# Mutating a nanobody against a DUF2577 family protein

A strand phenylalanine, followed closely in sequence by a cluster of acidic residues, marks the site examined here on a DUF2577 family protein from Cellulosilyticum. The binder was a 117-residue nanobody (VHH).

Target sequence: MINNPYNGILSIIKQQNNTSSPAVVIGKVISNNPLSVSIGELFLDREDLMVNENIKGFNQGDTLAMVPTSNKQKYIILCKVVNL

Starting nanobody: EVQLVESGGGLVQPGGSLRLSCAASGGTLGSSIVGWFRQAPGKEREFVAAIFPEVGSTAYADSVKGRFTISADNSKNTAYLQMNSLKPEDTAVYYCAKKGGSAVMDWGQGTLVTVSS

This is the structural model for those sequences.
């Protein structure tokens, strides 16, 4: 079979999205002013974050449920969470 | 491409002090978030401290608050971690890290700190 452009595009998409579904990730608030969050070994600051506008504030050590945008250049803070 | 080189690690007795340095080359530390992480044997790498140059603030893990101080000297393109009142639990490889682009970190190769009598 001579070159099929759809297979090339699919290969690129699979490499860029090496997960089968979006995953909720867990962030930790490392600073509340300025807001900064770590996800494992990544530092995220205000330019990387979008916040559920109903969250009224953050404290250092808060645990957050987050999802990345499709291009993974931003992370959306969905809510604060706690372990029971 | 920014390269980070840590220095200042070594063997120290409990209660002692060390100052770690993180020199940047091939780019500037600039206004980017700079921080320190550490990895003890058999554990995952954990956050230690960060400095936020845009607003001039700092943040620390609870386990090091009051004992460690992060700072930066832009004229020397270097960040520092002053570690006082060291404990055996502080034994780890310490890594300097700089926020690069979106969801990207630049890492040093690490410097070993051993706190032992």
């Amino acid at each position: 079979m001579i070159n099929n452009p759809y297979n090339g595009i699919l290969s690129i998409i699979k490499q860029q999205n090496n997960t089968s579904s979006p995953a909720v990730v867990i962030g930790k608030v490392i600073s509340n002013n300025p807001l900064s969050v770590s996800i494992g070994e990544l530092f995220l600051d205000r330019e990387d974050l979008m916040v559920n506008e109903n969250i009224k504030g953050f404290n250092q050590g808060d645990t957050l449920a987050m999802v990345p945008t499709s291009n993974k250049q931003k992370y959306i803070i969905l809510c604060k969470v706690v372990n029971l | 491409e920014v390269q980070l080189v840590e220095s200042g690690g070594g063997l120290v007795q409990p209660g002692g002090s060390l100052r770690l340095s993180c020199a940047a080359s091939g780019g500037t530390l600039g206004s980017s978030i700079v921080g320190w992480f550490r990895q003890a044997p058999g554990k995952e790498r954990e956050f230690v401290a960060a400095i936020f140059p845009e607003v001039g603030s700092t943040a620390y893990a609870d386990s090091v608050k009051g004992r460690f101080t992060i700072s930066a000297d832009n004229s020397k393109n270097t960040a520092y971690l002053q570690m006082n009142s060291l404990k055996p639990e502080d034994t780890a490889v310490y890594y300097c890290a700089k926020k690069g682009g979106s969801a990207v970190m630049d890492w040093g190769q690490g410097t070993l700190v051993t706190v032992s009598s």

All structures and outcomes below were computed from predicted models of the interface, and none was measured. Each step mutated the template, meaning the best design up to that point. Residues are numbered sequentially along each chain, without an antibody numbering scheme, and belong to the nanobody unless assigned to the target.

## Step 1: A103R

A103 lay in CDR3 of the starting design, whose placement on the target was too uncertain to assign contacts. With arginine there, the modelled interface improved, and the variant became the template. R103 lay against target K72, Q73 and Y75, hydrogen-bonding to Q73 and to the backbone of K72 and Q73. A long side chain probably reached a surface that alanine could not.

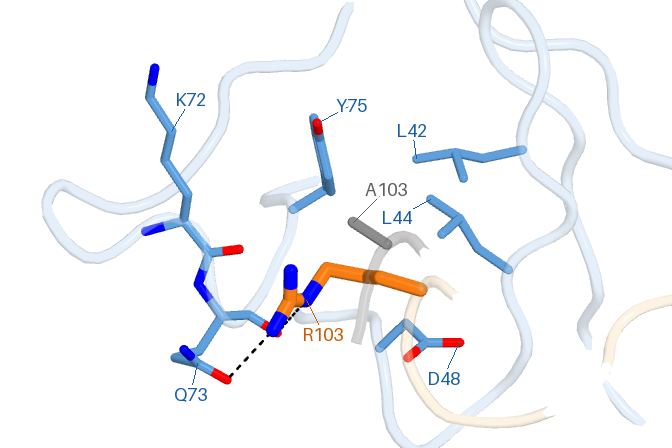
A103R with target K72, Q73 and Y75, showing the old side chain in gray, the new one in orange and target residues in blue. Only one of the repeated predictions is pictured each time, with dashes for its possible hydrogen bonds; the description keeps to bonds found in a majority of the models.

## Step 2: I33D+V34I+T58L

In CDR1, I33 rested against target S36 and F43, while V34 only grazed F43. T58 in CDR2 made a backbone hydrogen bond to target Q60. The variant was predicted to bind far worse and had no reliable placement. Putting a carboxylate beside the target's aromatic ring was a plausible cause, although the three mutations were not separated.

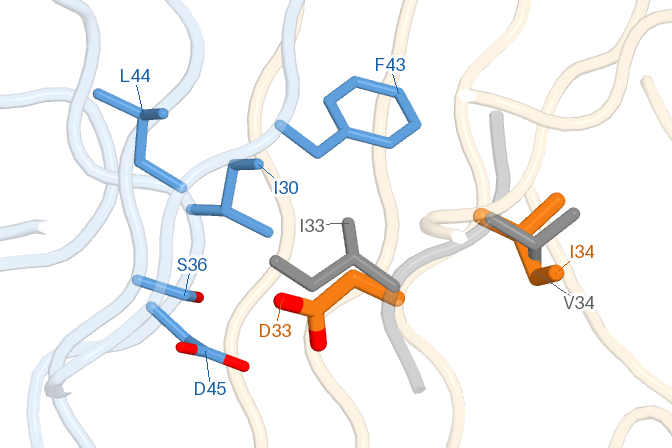
I33D+V34I, overlaid on the template's pose, with target S36 and F43.

## Step 3: S31N

S31 in CDR1 had no persistent contact with the target. Asparagine left the modelled interface essentially unchanged, and the template was kept. N31 also found no steady partner, which suggested that this position lay outside the binding surface.

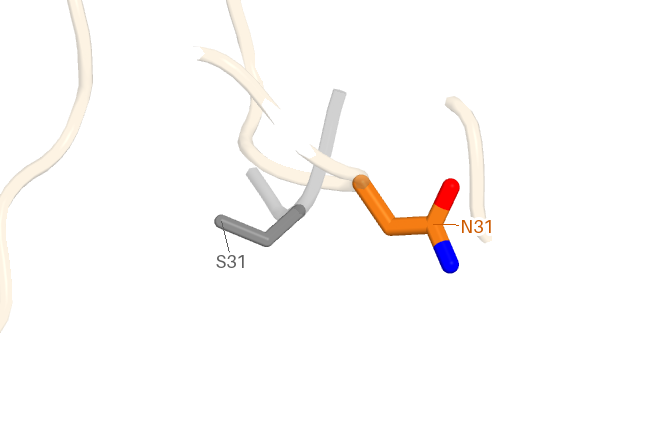
S31N, with the template overlaid on the variant's pose and no target residue near enough to draw.

## Step 4: V34T

This mutation acted alone on V34, the CDR1 residue at the fringe of target F43. The modelled interface deteriorated, and the binding mode became uncertain. So slight a contact hardly explained the loss. Threonine resembles valine in shape but carries a hydroxyl, which may have disturbed nonpolar packing within the nanobody.

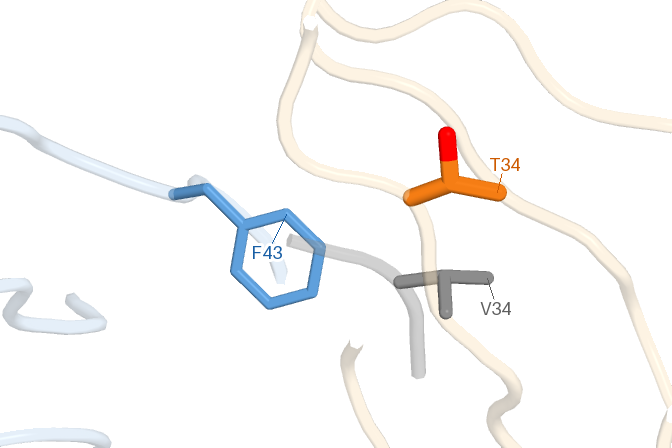
V34T with target F43.

## Step 5: K99M

K99 in CDR3 ran along target F43, L44 and D45 and formed salt bridges with target D45, E47 and D48. Methionine was predicted to destabilize the complex severely, leaving no dependable pose. It offers a similarly long, flexible chain without the charge, so the pairing of lysine with the acidic cluster was probably what mattered.

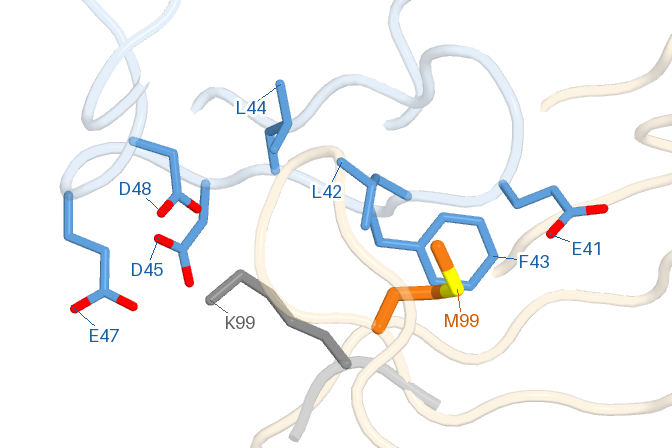
K99M, overlaid on the template's pose, with target F43, D45, E47 and D48.

## Step 6: A97G+K99S+R103S

Three CDR3 side chains were shortened. A97 had brushed target F43, K99 had paired with the acidic cluster, and R103 had engaged target K72, Q73 and Y75. Predicted binding was much worse, and the nanobody could not be placed reliably. Given step 5, losing the K99 charge may have been sufficient, though the reach of R103 was lost too.

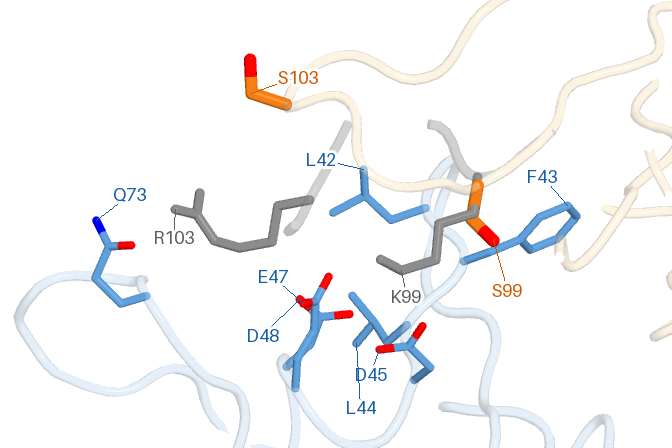
R103S+K99S, overlaid on the template's pose, with target D45, E47, D48 and Q73.

## Step 7: I33L+A97F+S102Y

I33 contacted target S36 and F43, and A97 lay at the edge of that ring. S102 in CDR3 hydrogen-bonded to target D48 and, through its backbone, to target E47. The modelled interface deteriorated sharply, with no clear pose remaining. Replacing two small residues with aromatic ones may have crowded the site, but an effect of reshaping position 33 could not be excluded.

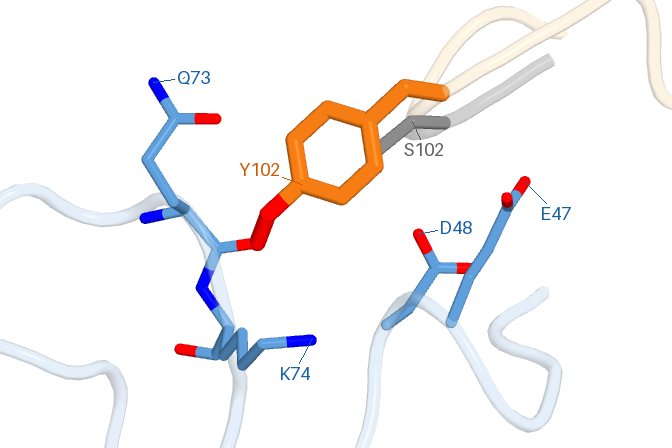
S102Y with target E47, D48, Q73 and K74.

## Step 8: S57F+R103Y

S57 in CDR2 touched and hydrogen-bonded to target S31, while R103 held the target loop at K72 and Q73. The double mutant was predicted to bind worse, and its contacts could not be assigned. Rigid rings may have fitted these polar surfaces poorly, although either mutation could have been responsible.

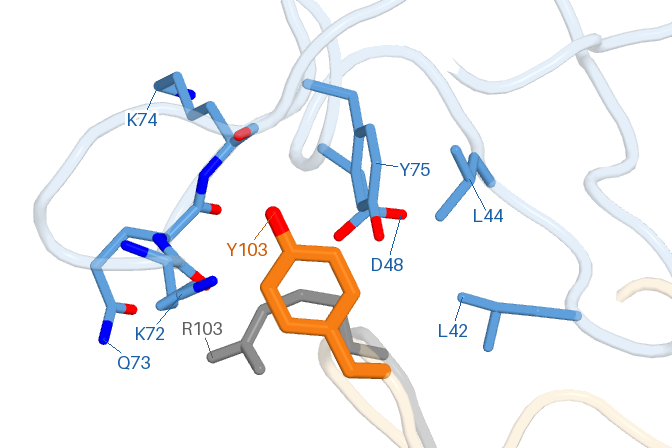
R103Y with target K72, Q73, K74 and Y75.

## Step 9: F52Y+K98Y

F52 in CDR2 leaned on target P34, and K98 in CDR3 had only a glancing contact with target F43. Together the tyrosines were predicted to destabilize the complex greatly, and no settled pose emerged. The modest original contacts did not account for this. The added hydroxyl at 52 or the ring at 98 may have been hard to accommodate.

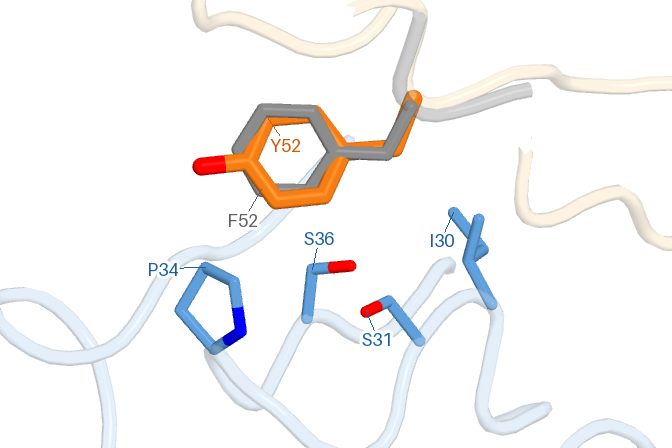
F52Y with target I30, S31, P34 and S36.

## Step 10: F52N+G100A

The template still had F52 against target P34, and G100 in CDR3 had no lasting target contact. The modelled interface improved greatly, and this variant became the template.

N52 lay against target S31 and hydrogen-bonded to target S31 and S36, while A100 made no steady contact. Elsewhere, A59 gained contact with target K28, V55 left target P34, and K99 lost its salt bridge to target D45 while retaining one to D48. The small amide appeared to suit the serine hydroxyls, but alanine may also have helped by stiffening CDR3, and neither mutation was tested alone.

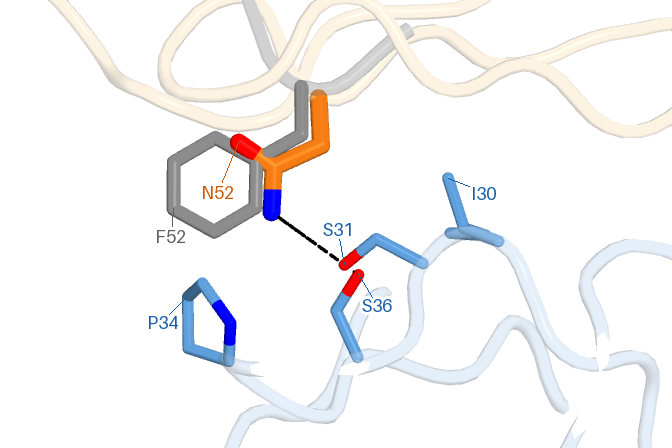
F52N with target I30, S31, P34 and S36.

## Step 11: N52Q+S57N+A97R

In the new template, N52 bonded to target S31 and S36, S57 touched target S31 and hydrogen-bonded to target Q60, and A97 skimmed target F43. This combination was predicted to bind far worse and yielded no trustworthy pose. The longer glutamine may have misplaced the amide, or arginine may have been too large for position 97.

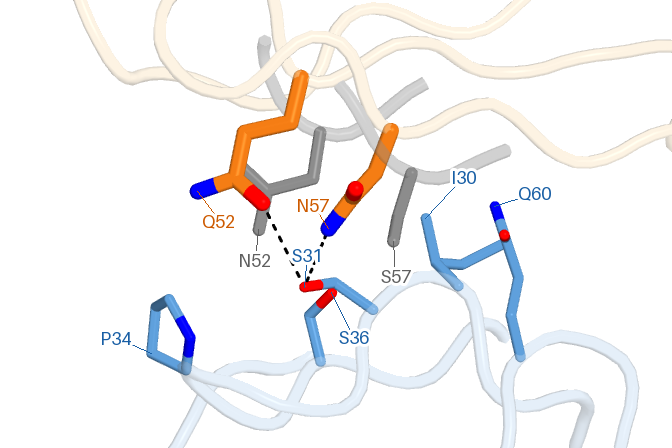
N52Q+S57N with target S31, S36 and Q60.

## Step 12: N52L+S57K

The same two CDR2 positions, which had supplied hydrogen bonds to target S31, S36 and Q60, received leucine and lysine. Predicted binding stayed about the same, so the template was retained.

L52 contacted target P34, as phenylalanine had. K57 extended along target S31 and Q60 and hydrogen-bonded to target N32 and the backbone of target N33. K99 regained its salt bridge to target D45, and R103 its hydrogen bond to target Q73. These gains may have offset the lost N52 bonds, which were evidently dispensable in this combination.

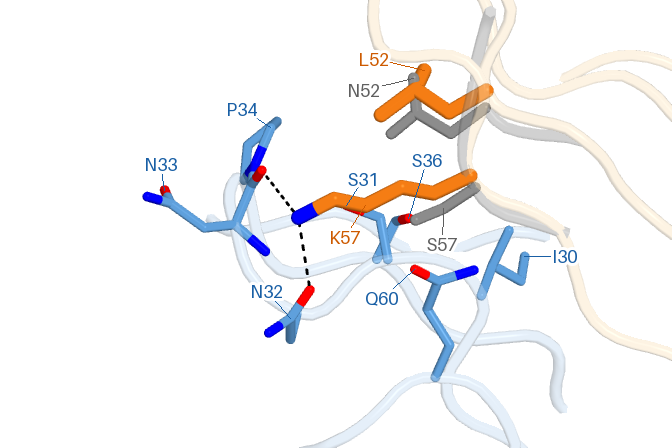
S57K+N52L with target S31, N32, N33, P34 and Q60.

## Step 13: T58W+A97P+R103K

T58 made a backbone hydrogen bond to target Q60, and A97 sat marginally against target F43. R103 now touched target L42, K72 and Q73 and bonded to the backbone of the latter two. A large deterioration of the modelled interface followed, and the pose was no longer well defined. Proline may have distorted the strand leading into CDR3, but the bulky tryptophan and the loss of arginine's guanidinium group were also possible causes.

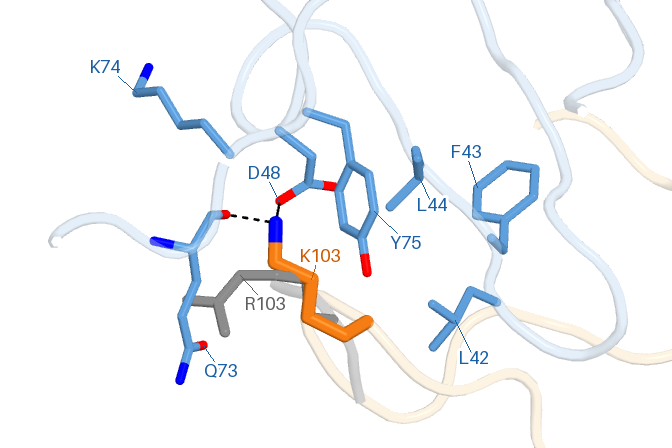
R103K with target L42, D48, Q73 and Y75.

## Step 14: M105Y

M105 in CDR3 nestled against target L42 and F43. Tyrosine alone was predicted to destabilize the complex strongly, and no credible placement was found. Flexible methionine probably conformed to this hydrophobic patch in a way that a rigid, hydroxyl-bearing ring could not.

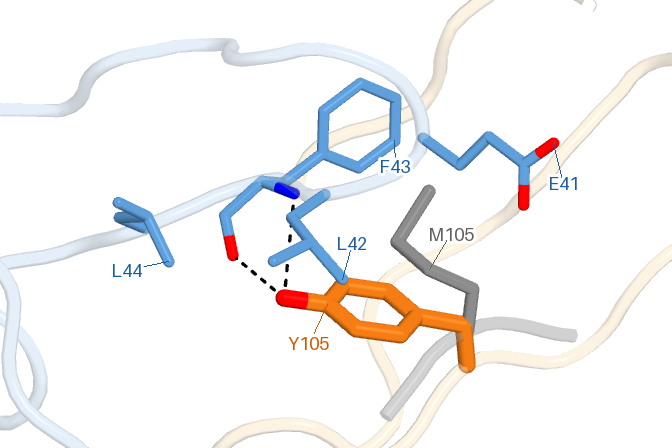
M105Y with target E41, L42, F43 and L44.

## Step 15: A50T+A59G+K99S

In CDR2, A50 contacted target I30 and F43, and A59 contacted target K28 and I30. K99 lay along target F43 and D45, with a hydrogen bond to the F43 backbone and a salt bridge to target D48. The variant was predicted to bind much worse, with its orientation unresolved. This agreed with the earlier losses on replacing K99, although altering the close-fitting alanines may have contributed.

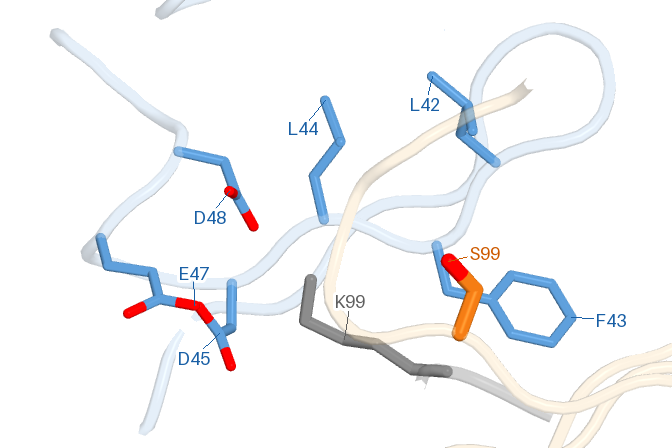
K99S, overlaid on the template's pose, with target F43, D45, E47 and D48.

## Step 16: G56D+R103L+V104T

Neither G56 in CDR2 nor V104 in CDR3 had a steady target contact, whereas R103 lay against target L42, K72 and Q73 and bonded to the loop backbone. The mutations were predicted to stabilize the complex and were carried forward.

L103 fitted against target D48, Q73 and Y75, and its backbone hydrogen-bonded to D48. D56 and T104 made no steady contact. S102 regained its backbone hydrogen bond to target E47, while S57 lost its bond to target Q60. Position 103 thus seemed to need reach and fit more than charge, although indirect effects of the other two mutations could not be ruled out.

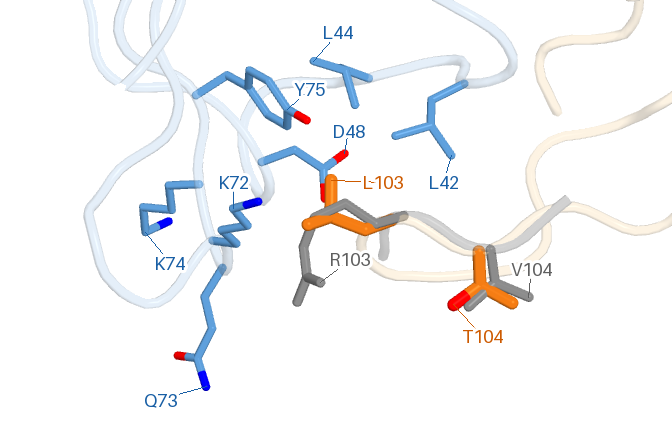
R103L+V104T with target D48, K72, Q73 and Y75.

## The resulting design

The best design overall came from step 16 and differed from the start by F52N+G56D+G100A+A103L+V104T. It was predicted to bind far better than the starting nanobody, with a confidently modelled interface.

Final nanobody: EVQLVESGGGLVQPGGSLRLSCAASGGTLGSSIVGWFRQAPGKEREFVAAINPEVDSTAYADSVKGRFTISADNSKNTAYLQMNSLKPEDTAVYYCAKKAGSLTMDWGQGTLVTVSS

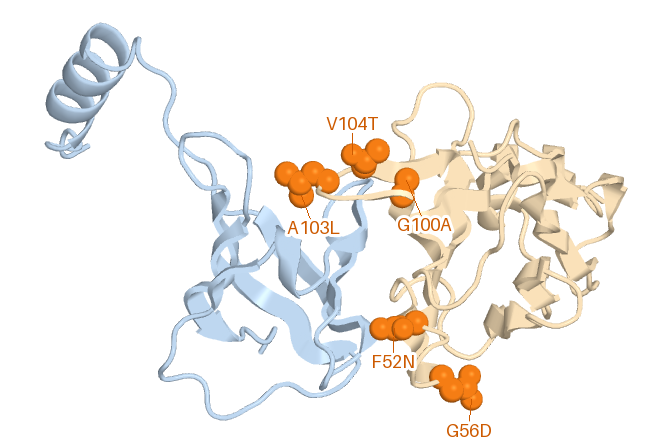
The final complex, with the target in pale blue, the nanobody in pale orange and side chains that differ from the start as orange spheres.

## What the predictions favored

The predictions favored a nonpolar enclosure for target F43, supplied by I33, A50, M105 and framework residues F37 and F47. Beside it, they favored a positive charge at 99, where lysine paired with target E47 and D48, supported by hydrogen bonds from S102. At 103, arginine or leucine reached target Q73 and Y75.

CDR2 allowed more than one solution: N52 with S57, facing the target's serines, was about matched by L52 with K57. T58 bonded to target Q60, and A59 touched target K28 and I30. Framework salt bridges joined R45 to target E41 and D62 to target K28, with W107 also against E41, though these positions were never mutated.

The clearest changes to avoid were neutralizing K99, placing tyrosine at 105 and introducing threonine at 34, each unfavorable on its own. Every variant that replaced I33 or A97, or introduced an aromatic side chain, was also predicted to bind worse, but most of that evidence came from combined mutations.